# Reading the interface of a minibinder and a PadR family regulator

The target was a bacterial PadR family transcriptional regulator.

Target sequence: MPRSRLGELEEQVLLTVLRLGGESYAVPVARELGRLTAREVSPATAYMVLRRLEGRGLLVSSVGTPAPERGGRPRRFYRVVDEQALPALRESRNAMLALWDGLEARLGPS

Starting minibinder sequence: MSLKEIHEKAISKLEDALESFENGEITFEEFWLDLAKAEEAFSKEEEAYEAENPSEETEKEMIKYIAKFMNKMDEVSDKALALQ

Predicted complex (target, then binder):
Amino acid sequence: MPRSRLGELEEQVLLTVLRLGGESYAVPVARELGRLTAREVSPATAYMVLRRLEGRGLLVSSVGTPAPERGGRPRRFYRVVDEQALPALRESRNAMLALWDGLEARLGPS
Amino acid sequence: MSLKEIHEKAISKLEDALESFENGEITFEEFWLDLAKAEEAFSKEEEAYEAENPSEETEKEMIKYIAKFMNKMDEVSDKALALQ
């Protein structure tokens, strides 16, 4: 099957996992994404997107235990598969940069 | 199978795992393995449902049931931890 383009939320979640060190689970992903985008992102939404990204081969998952200060419950961790994820992210970034090319002046100073 | 039926089946698996642990039928480690299996099955069944019924309405309904499943996971996990 031809590779489909990342959706906006898929790209955001994938980037968020990378920002968290390349491996994470639904709760901190939702928290960090919400913090950075100034929007409420539920853990259930993050979970659904993480599963979709795994189904596309961009993440892999395993059950692990978070650090002790987080309660110690096993969680399904998702790790970025760099070989698949980074080209997809590069494609998305490059397309957006091409669309912005020549338009920055219209936004005005900072 | 409807999303409601997929959800009800998933919840039943979580409750069964907790009951088995409370009764001494499985170990603490086996309990966590059963939860992981329930989560995987739930996810696969929802993905199959979405593939056959793609829509924004399906996504909204899926998010609702995922939230309920995650809350039940937390509930059964807390109860099992309290018994350790």

All structures, and all judgments of whether a mutation strengthened, weakened or preserved binding, were computed rather than measured.

## Contacts with target Tyr47, Met48, Val63 and Arg76

The first step introduced Ile66 to Met in the binder's third helix, and what came of it was a decline in predicted binding. Ile66 had rested against target Ala44, Tyr47 and Met48, whereas the variant could not be placed reliably on the target. Methionine is also hydrophobic, so the loss may reflect its longer, more flexible shape. Isoleucine stayed.

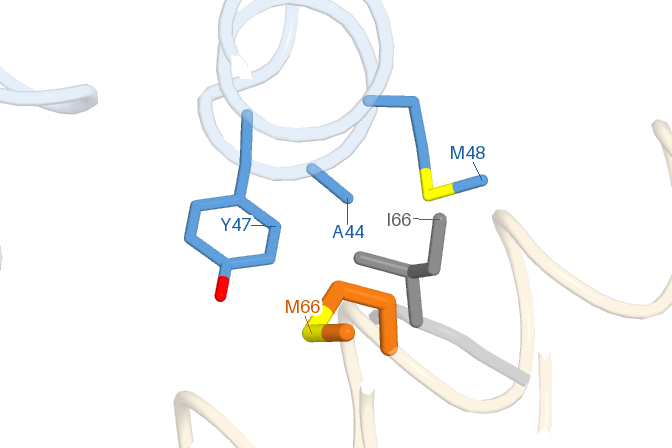
Binder Ile66 to Met, with the old side chain in gray, the new one in orange, and target Ala44, Tyr47 and Met48 in blue. The close-ups each come from a single predicted structure, whose polar contacts are dashed; some don't hold up in repeat predictions, and the text doesn't count them.

Under Ala36 to Val, in the second helix, the binder's predicted affinity moved upward. Alanine had only grazed target Val63 and Arg76, while valine settled against Val63, probably filling a small gap with its two extra methyl groups. Although binder Trp32 lost its contact with target Arg73, this variant became the running best.

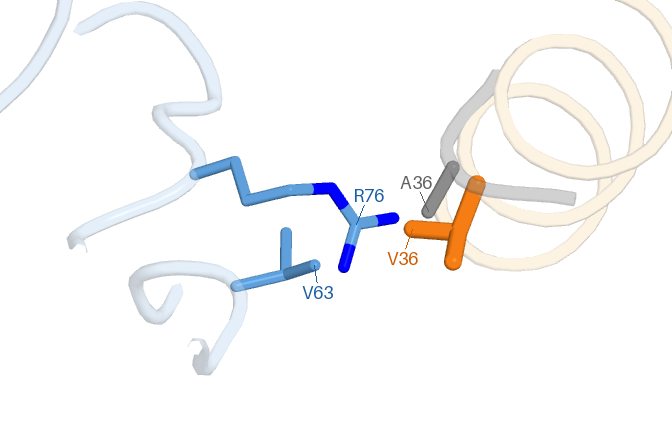
Binder Ala36 to Val, beside target Val63 and Arg76.

The model suggested that Ile63 to Val, in the binder's third helix, left affinity about where it was. Both side chains lay against target Met48, so isoleucine's extra carbon seemed dispensable. Binder Trp32 regained target Arg73 without evident benefit, and the running best kept Ile63.

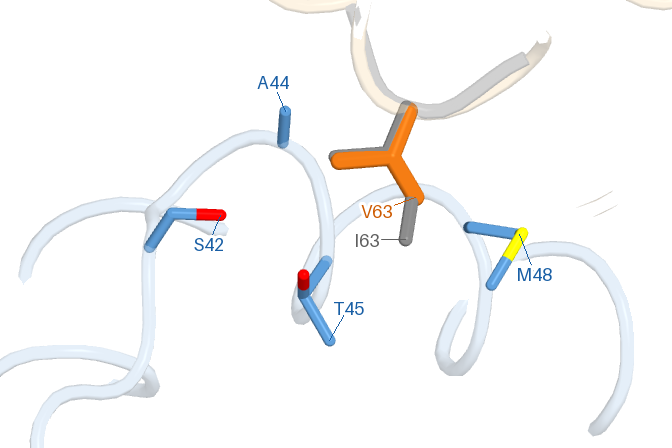
Binder Ile63 to Val, with target Ser42, Ala44, Thr45 and Met48.

The Glu39 to Ser variant was predicted to be a far weaker binder than the running best. From the second helix, Glu39 had leaned on target Tyr47, hydrogen-bonded to it and formed a salt bridge with target Arg76. Serine, short and uncharged, probably could not span these partners. No dependable complex emerged, and the mutation was dropped.

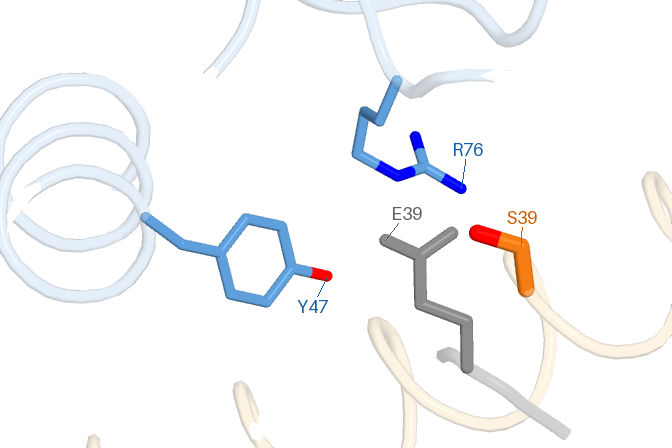
Binder Glu39 to Ser, near target Tyr47 and Arg76.

For the binder's Ile63 to Phe variant, the modelled interface bound far worse. Isoleucine had fitted against target Met48, but with phenylalanine the binder's placement became uncertain. Since the smaller valine had been tolerated, the likeliest reading was that an aromatic ring needed more room than this site offered.

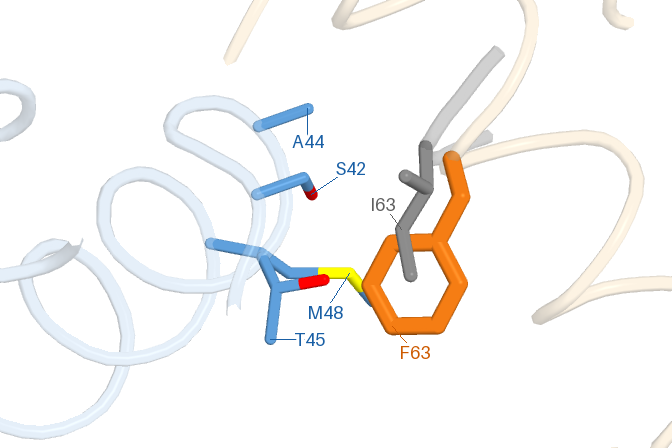
Binder Ile63 to Phe, with target Ser42, Ala44, Thr45 and Met48.

A note on the next step, Glu39 to Met in the binder: predicted binding went down sharply, and no clear docking arrangement remained. Methionine has the reach that serine lacks, but no carboxylate to offer target Tyr47 and Arg76. Length alone was apparently not enough, and Glu39 stayed.

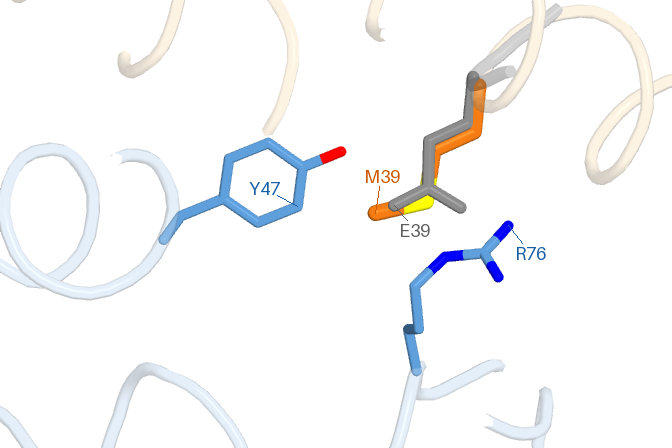
Binder Glu39 to Met, overlaid on the earlier design's pose, with target Tyr47 and Arg76.

Introducing Glu40 to Gln in the binder's second helix brought a large decline in expected binding. Glu40 had formed a salt bridge with target Arg76, and the variant found no convincing position on the target. Glutamine keeps nearly the same shape while removing the charge, which suggested that the charge mattered here. The running best was unchanged.

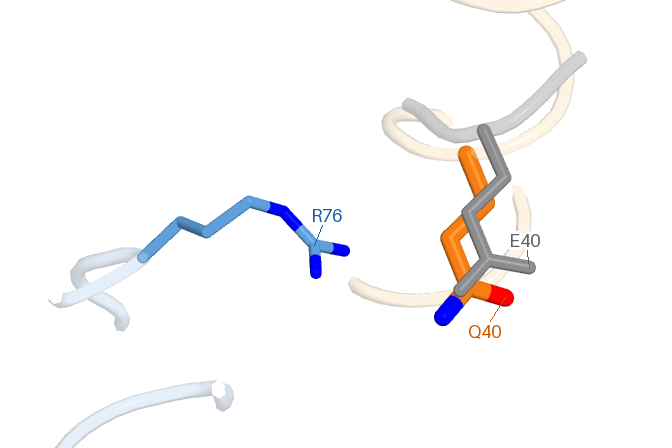
Binder Glu40 to Gln, beside target Arg76.

## From target Arg52 across to the strands

Under Glu59 to Asp, in the third helix, the binder's computed affinity rose. The shorter acid kept the salt bridge to target Arg52 and added contact with target Met48. Elsewhere, binder Glu46 paired with target Arg51, and binder Trp32 and Val36 met target Arg73 and Pro74, respectively.

In exchange, binder Ser43 lost its hydrogen bond to target Tyr47, and binder Asp74 and Asp78 lost their respective salt bridges to target Arg75 and Arg73. Such scattered changes suggested that the whole binder had settled a little differently. Asp59 joined Val36 in the running best.

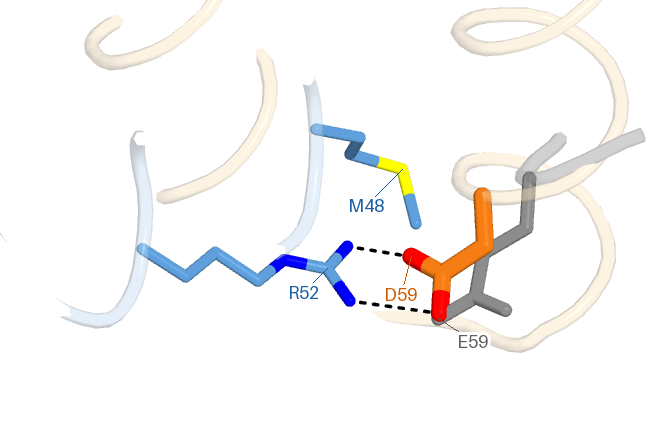
Binder Glu59 to Asp, with target Met48 and Arg52.

The model suggested that Val36 to Met together with Ile63 to Ser left the binder's affinity far lower than before. Val36 had nestled against target Val63 and Pro74, and Ile63 against target Thr45 and Met48. The variant gave no trustworthy complex. Crowding at position 36, lost hydrophobic contact at 63, or both could have been responsible.

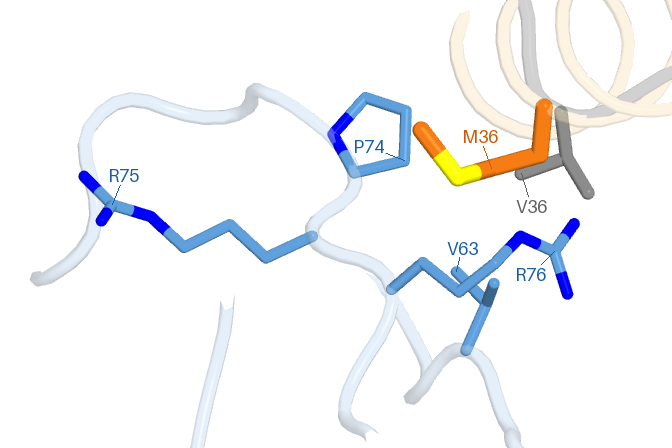
Binder Val36 to Met, overlaid on the earlier design's pose, with target Val63, Pro74, Arg75 and Arg76.

The variant combining Val36 to Met with Ile63 to Thr was also predicted to be a much weaker binder than the running best, again without a reliable placement. Threonine resembles the tolerated valine in shape but is more polar. The shared methionine was a natural suspect, though it was never tested alone. Neither pair was carried forward.

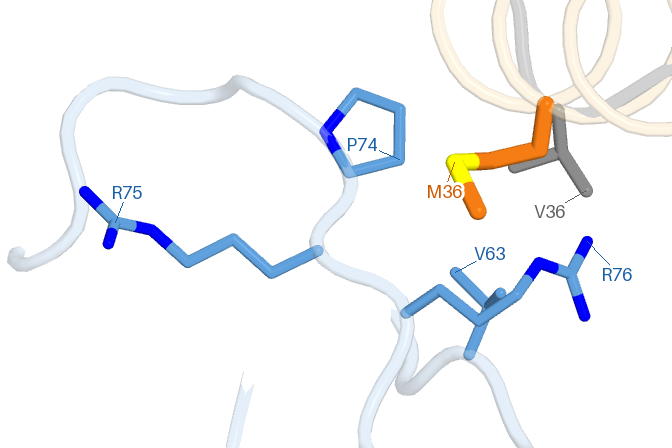
Binder Val36 to Met from the Thr63 variant, overlaid on the earlier design's pose, with target Val63, Pro74, Arg75 and Arg76.

For the Glu50 to Trp variant, altered in the binder's second helix, the modelled interface bound much as before. A salt bridge to target Arg52 gave way to packing against the same residue. Aromatic rings can lie favorably against arginine, so one interaction may have compensated for the other. Glu50 was retained.

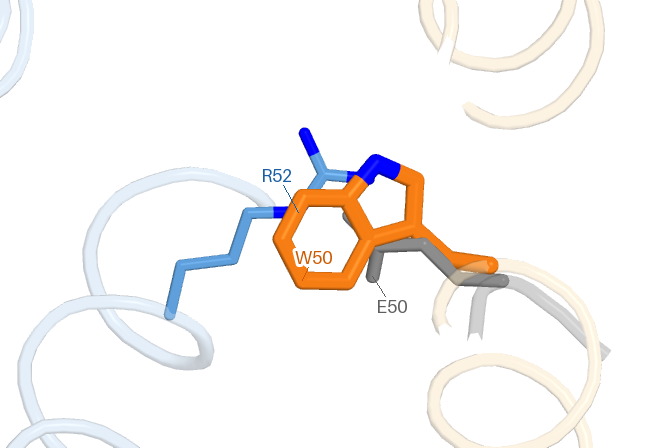
Binder Glu50 to Trp, beside target Arg52.

A note on Glu39 to Thr combined with Glu40 to Leu: predicted binding fell steeply, and the binder's position was left unresolved. The pair removed both salt bridges to target Arg76, along with the carboxylate that had bonded to target Tyr47. This agreed with the single mutations at these positions, and both glutamates stayed.

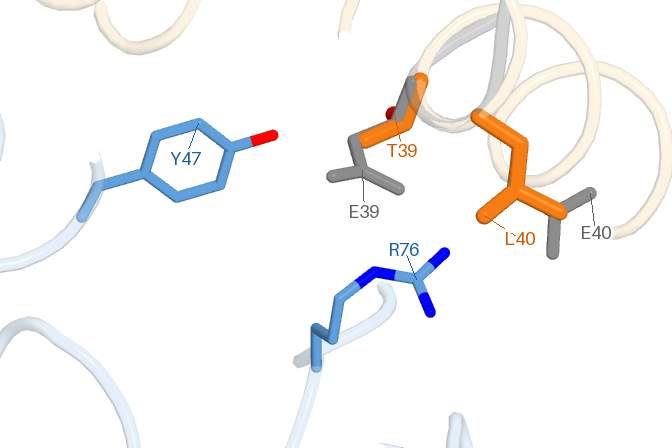
Binder Glu39 to Thr and Glu40 to Leu, overlaid on the earlier design's pose, with target Tyr47 and Arg76.

## The target loop around Pro66 and Pro74

Introducing Trp32 to Tyr and Asp34 to Leu, both in the binder's second helix, gave an improvement in predicted binding. Tryptophan had spread over target Val63 to Pro66 and Gly72 to Pro74, hydrogen-bonding to the Gly72 backbone. Tyrosine bonded to the backbone of target Gly64 instead and lay against Thr65, Pro66 and Pro74. Binder Ser43 also recovered its hydrogen bond to target Tyr47.

Binder position 34 made no lasting target contact before or after, though leucine generally favors a helix more than aspartate does. Neither mutation could be credited alone, and both entered the running best.

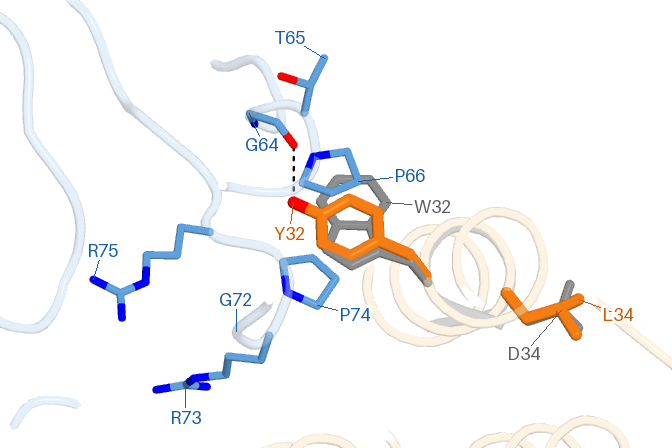
Binder Trp32 to Tyr and Asp34 to Leu, with target residues including Gly64, Thr65, Pro66, Gly72 and Pro74.

Under Phe28 to Tyr, in the second helix, the binder's expected affinity moved upward. Phenylalanine had made no consistent contact with the target, while tyrosine brushed target Pro66 and Gly72, and binder Ser43 gained contact with target Arg51. The added hydroxyl may have suited the loop's edge, but such light contacts did not fully explain the gain. Tyr28 was carried forward.

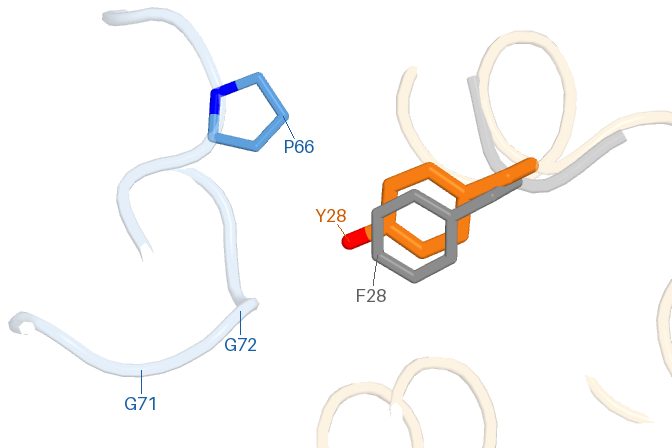
Binder Phe28 to Tyr, near target Pro66, Gly71 and Gly72.

## The contact faces of the binder's second and third helices

The model suggested that Glu39 to Gln with Asp59 to Leu left the binder's affinity much lower. Gln39 only skimmed target Tyr47 and Arg76, and Leu59 scarcely reached target Met48 and Arg52, so both positions lost their salt bridges. Packing by binder Val36, Glu46 and Met62 also diminished. Binder Asp74 and Asp78 regained salt bridges to target Arg75 and Arg73, apparently too little compensation. The two mutations' effects could not be separated, and neither was kept.

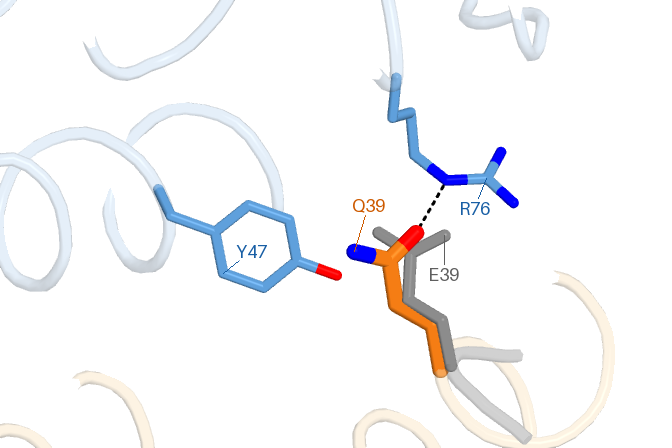
Binder Glu39 to Gln, with target Tyr47 and Arg76.

The Phe42 to Trp variant, changed in the binder's second helix, was about level with the running best in predicted binding. Phenylalanine had hardly reached target Arg51, whereas tryptophan rested against target Tyr47. However, neighboring binder Ser43 lost both its hydrogen bond to Tyr47 and its packing with Arg51. Gain and loss plausibly cancelled, and Phe42 stayed.

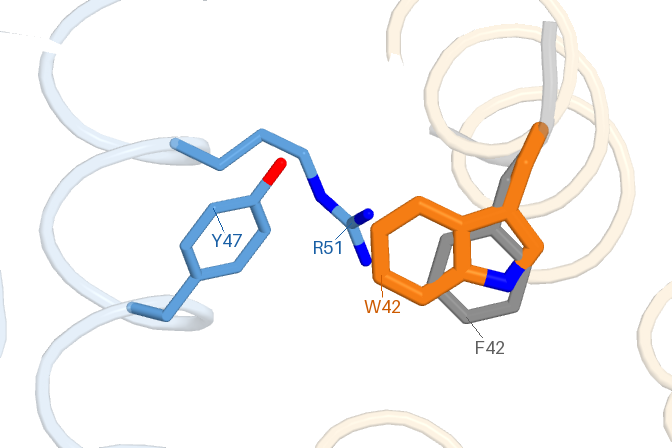
Binder Phe42 to Trp, near target Tyr47 and Arg51.

For the Met73 to Ser variant, altered in the binder's third helix, the computed interface bound about as well as before. Methionine had lain against target Arg73 and Pro74, while serine had no regular partner. Salt bridges from binder Asp74 and Asp78 to target Arg75 and Arg73, plus contact between binder Tyr32 and target Val63, may have made up the difference. The running best kept Met73.

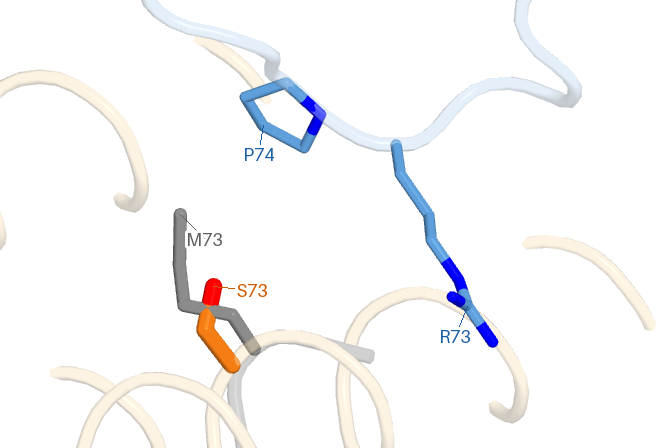
Binder Met73 to Ser, beside target Arg73 and Pro74.

A note on Ile66 to Glu in the binder: predicted binding went down heavily, and no credible complex was found. Isoleucine had sat among target Ala44, Tyr47 and Met48, where a carboxylate would probably shed water without gaining a charged partner. Together with the methionine result, this suggested a preference for a compact, branched hydrophobic residue. The mutation was discarded.

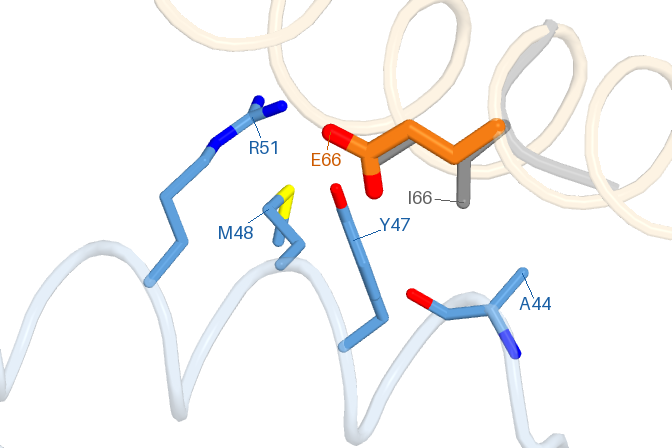
Binder Ile66 to Glu, overlaid on the earlier design's pose, with target Ala44, Tyr47, Met48 and Arg51.

## The interface as a whole

The best design overall carried Phe28 to Tyr, Trp32 to Tyr, Asp34 to Leu, Ala36 to Val and Glu59 to Asp. It was predicted to bind far better than the starting design, and its interface was modelled with confidence.

Final sequence: MSLKEIHEKAISKLEDALESFENGEITYEEFYLLLVKAEEAFSKEEEAYEAENPSEETDKEMIKYIAKFMNKMDEVSDKALALQ

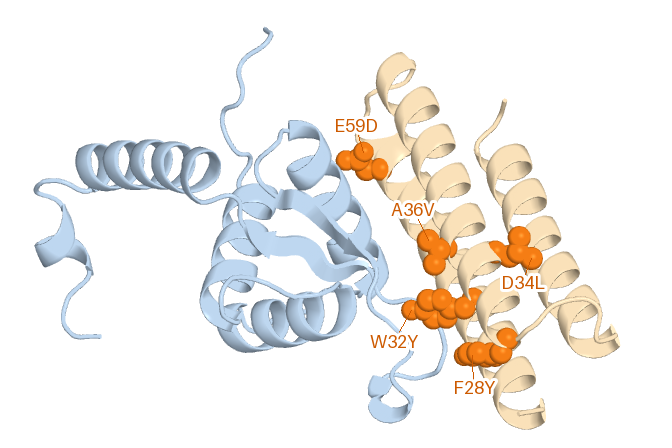
The final complex, with the target in pale blue, the binder in pale orange and the side chains that differ from the start as orange spheres.

The predictions favored a binder that met the target's arginines with acids. Binder Glu39 engaged target Tyr47 and Arg76, Glu40 reinforced the hold on Arg76, and every variant lacking either fared far worse. Opposite target Arg52, aspartate outperformed glutamate at binder position 59, while position 50 accepted glutamate or tryptophan.

They also favored compact, branched hydrophobic side chains on the binder: Ile66 against target Ala44, Tyr47 and Met48, isoleucine or valine at 63 against Met48, and Val36 against target Val63 and Pro74. Near the target's loop they preferred binder Tyr28, and Tyr32 when accompanied by Leu34. Binder positions 42 and 73 each tolerated the one alternative tried.

The changes to avoid, by these predictions, were neutralizing binder Glu39 or Glu40, putting methionine or glutamate at 66, enlarging 63 to phenylalanine, and pairing methionine at 36 with a small polar residue at 63.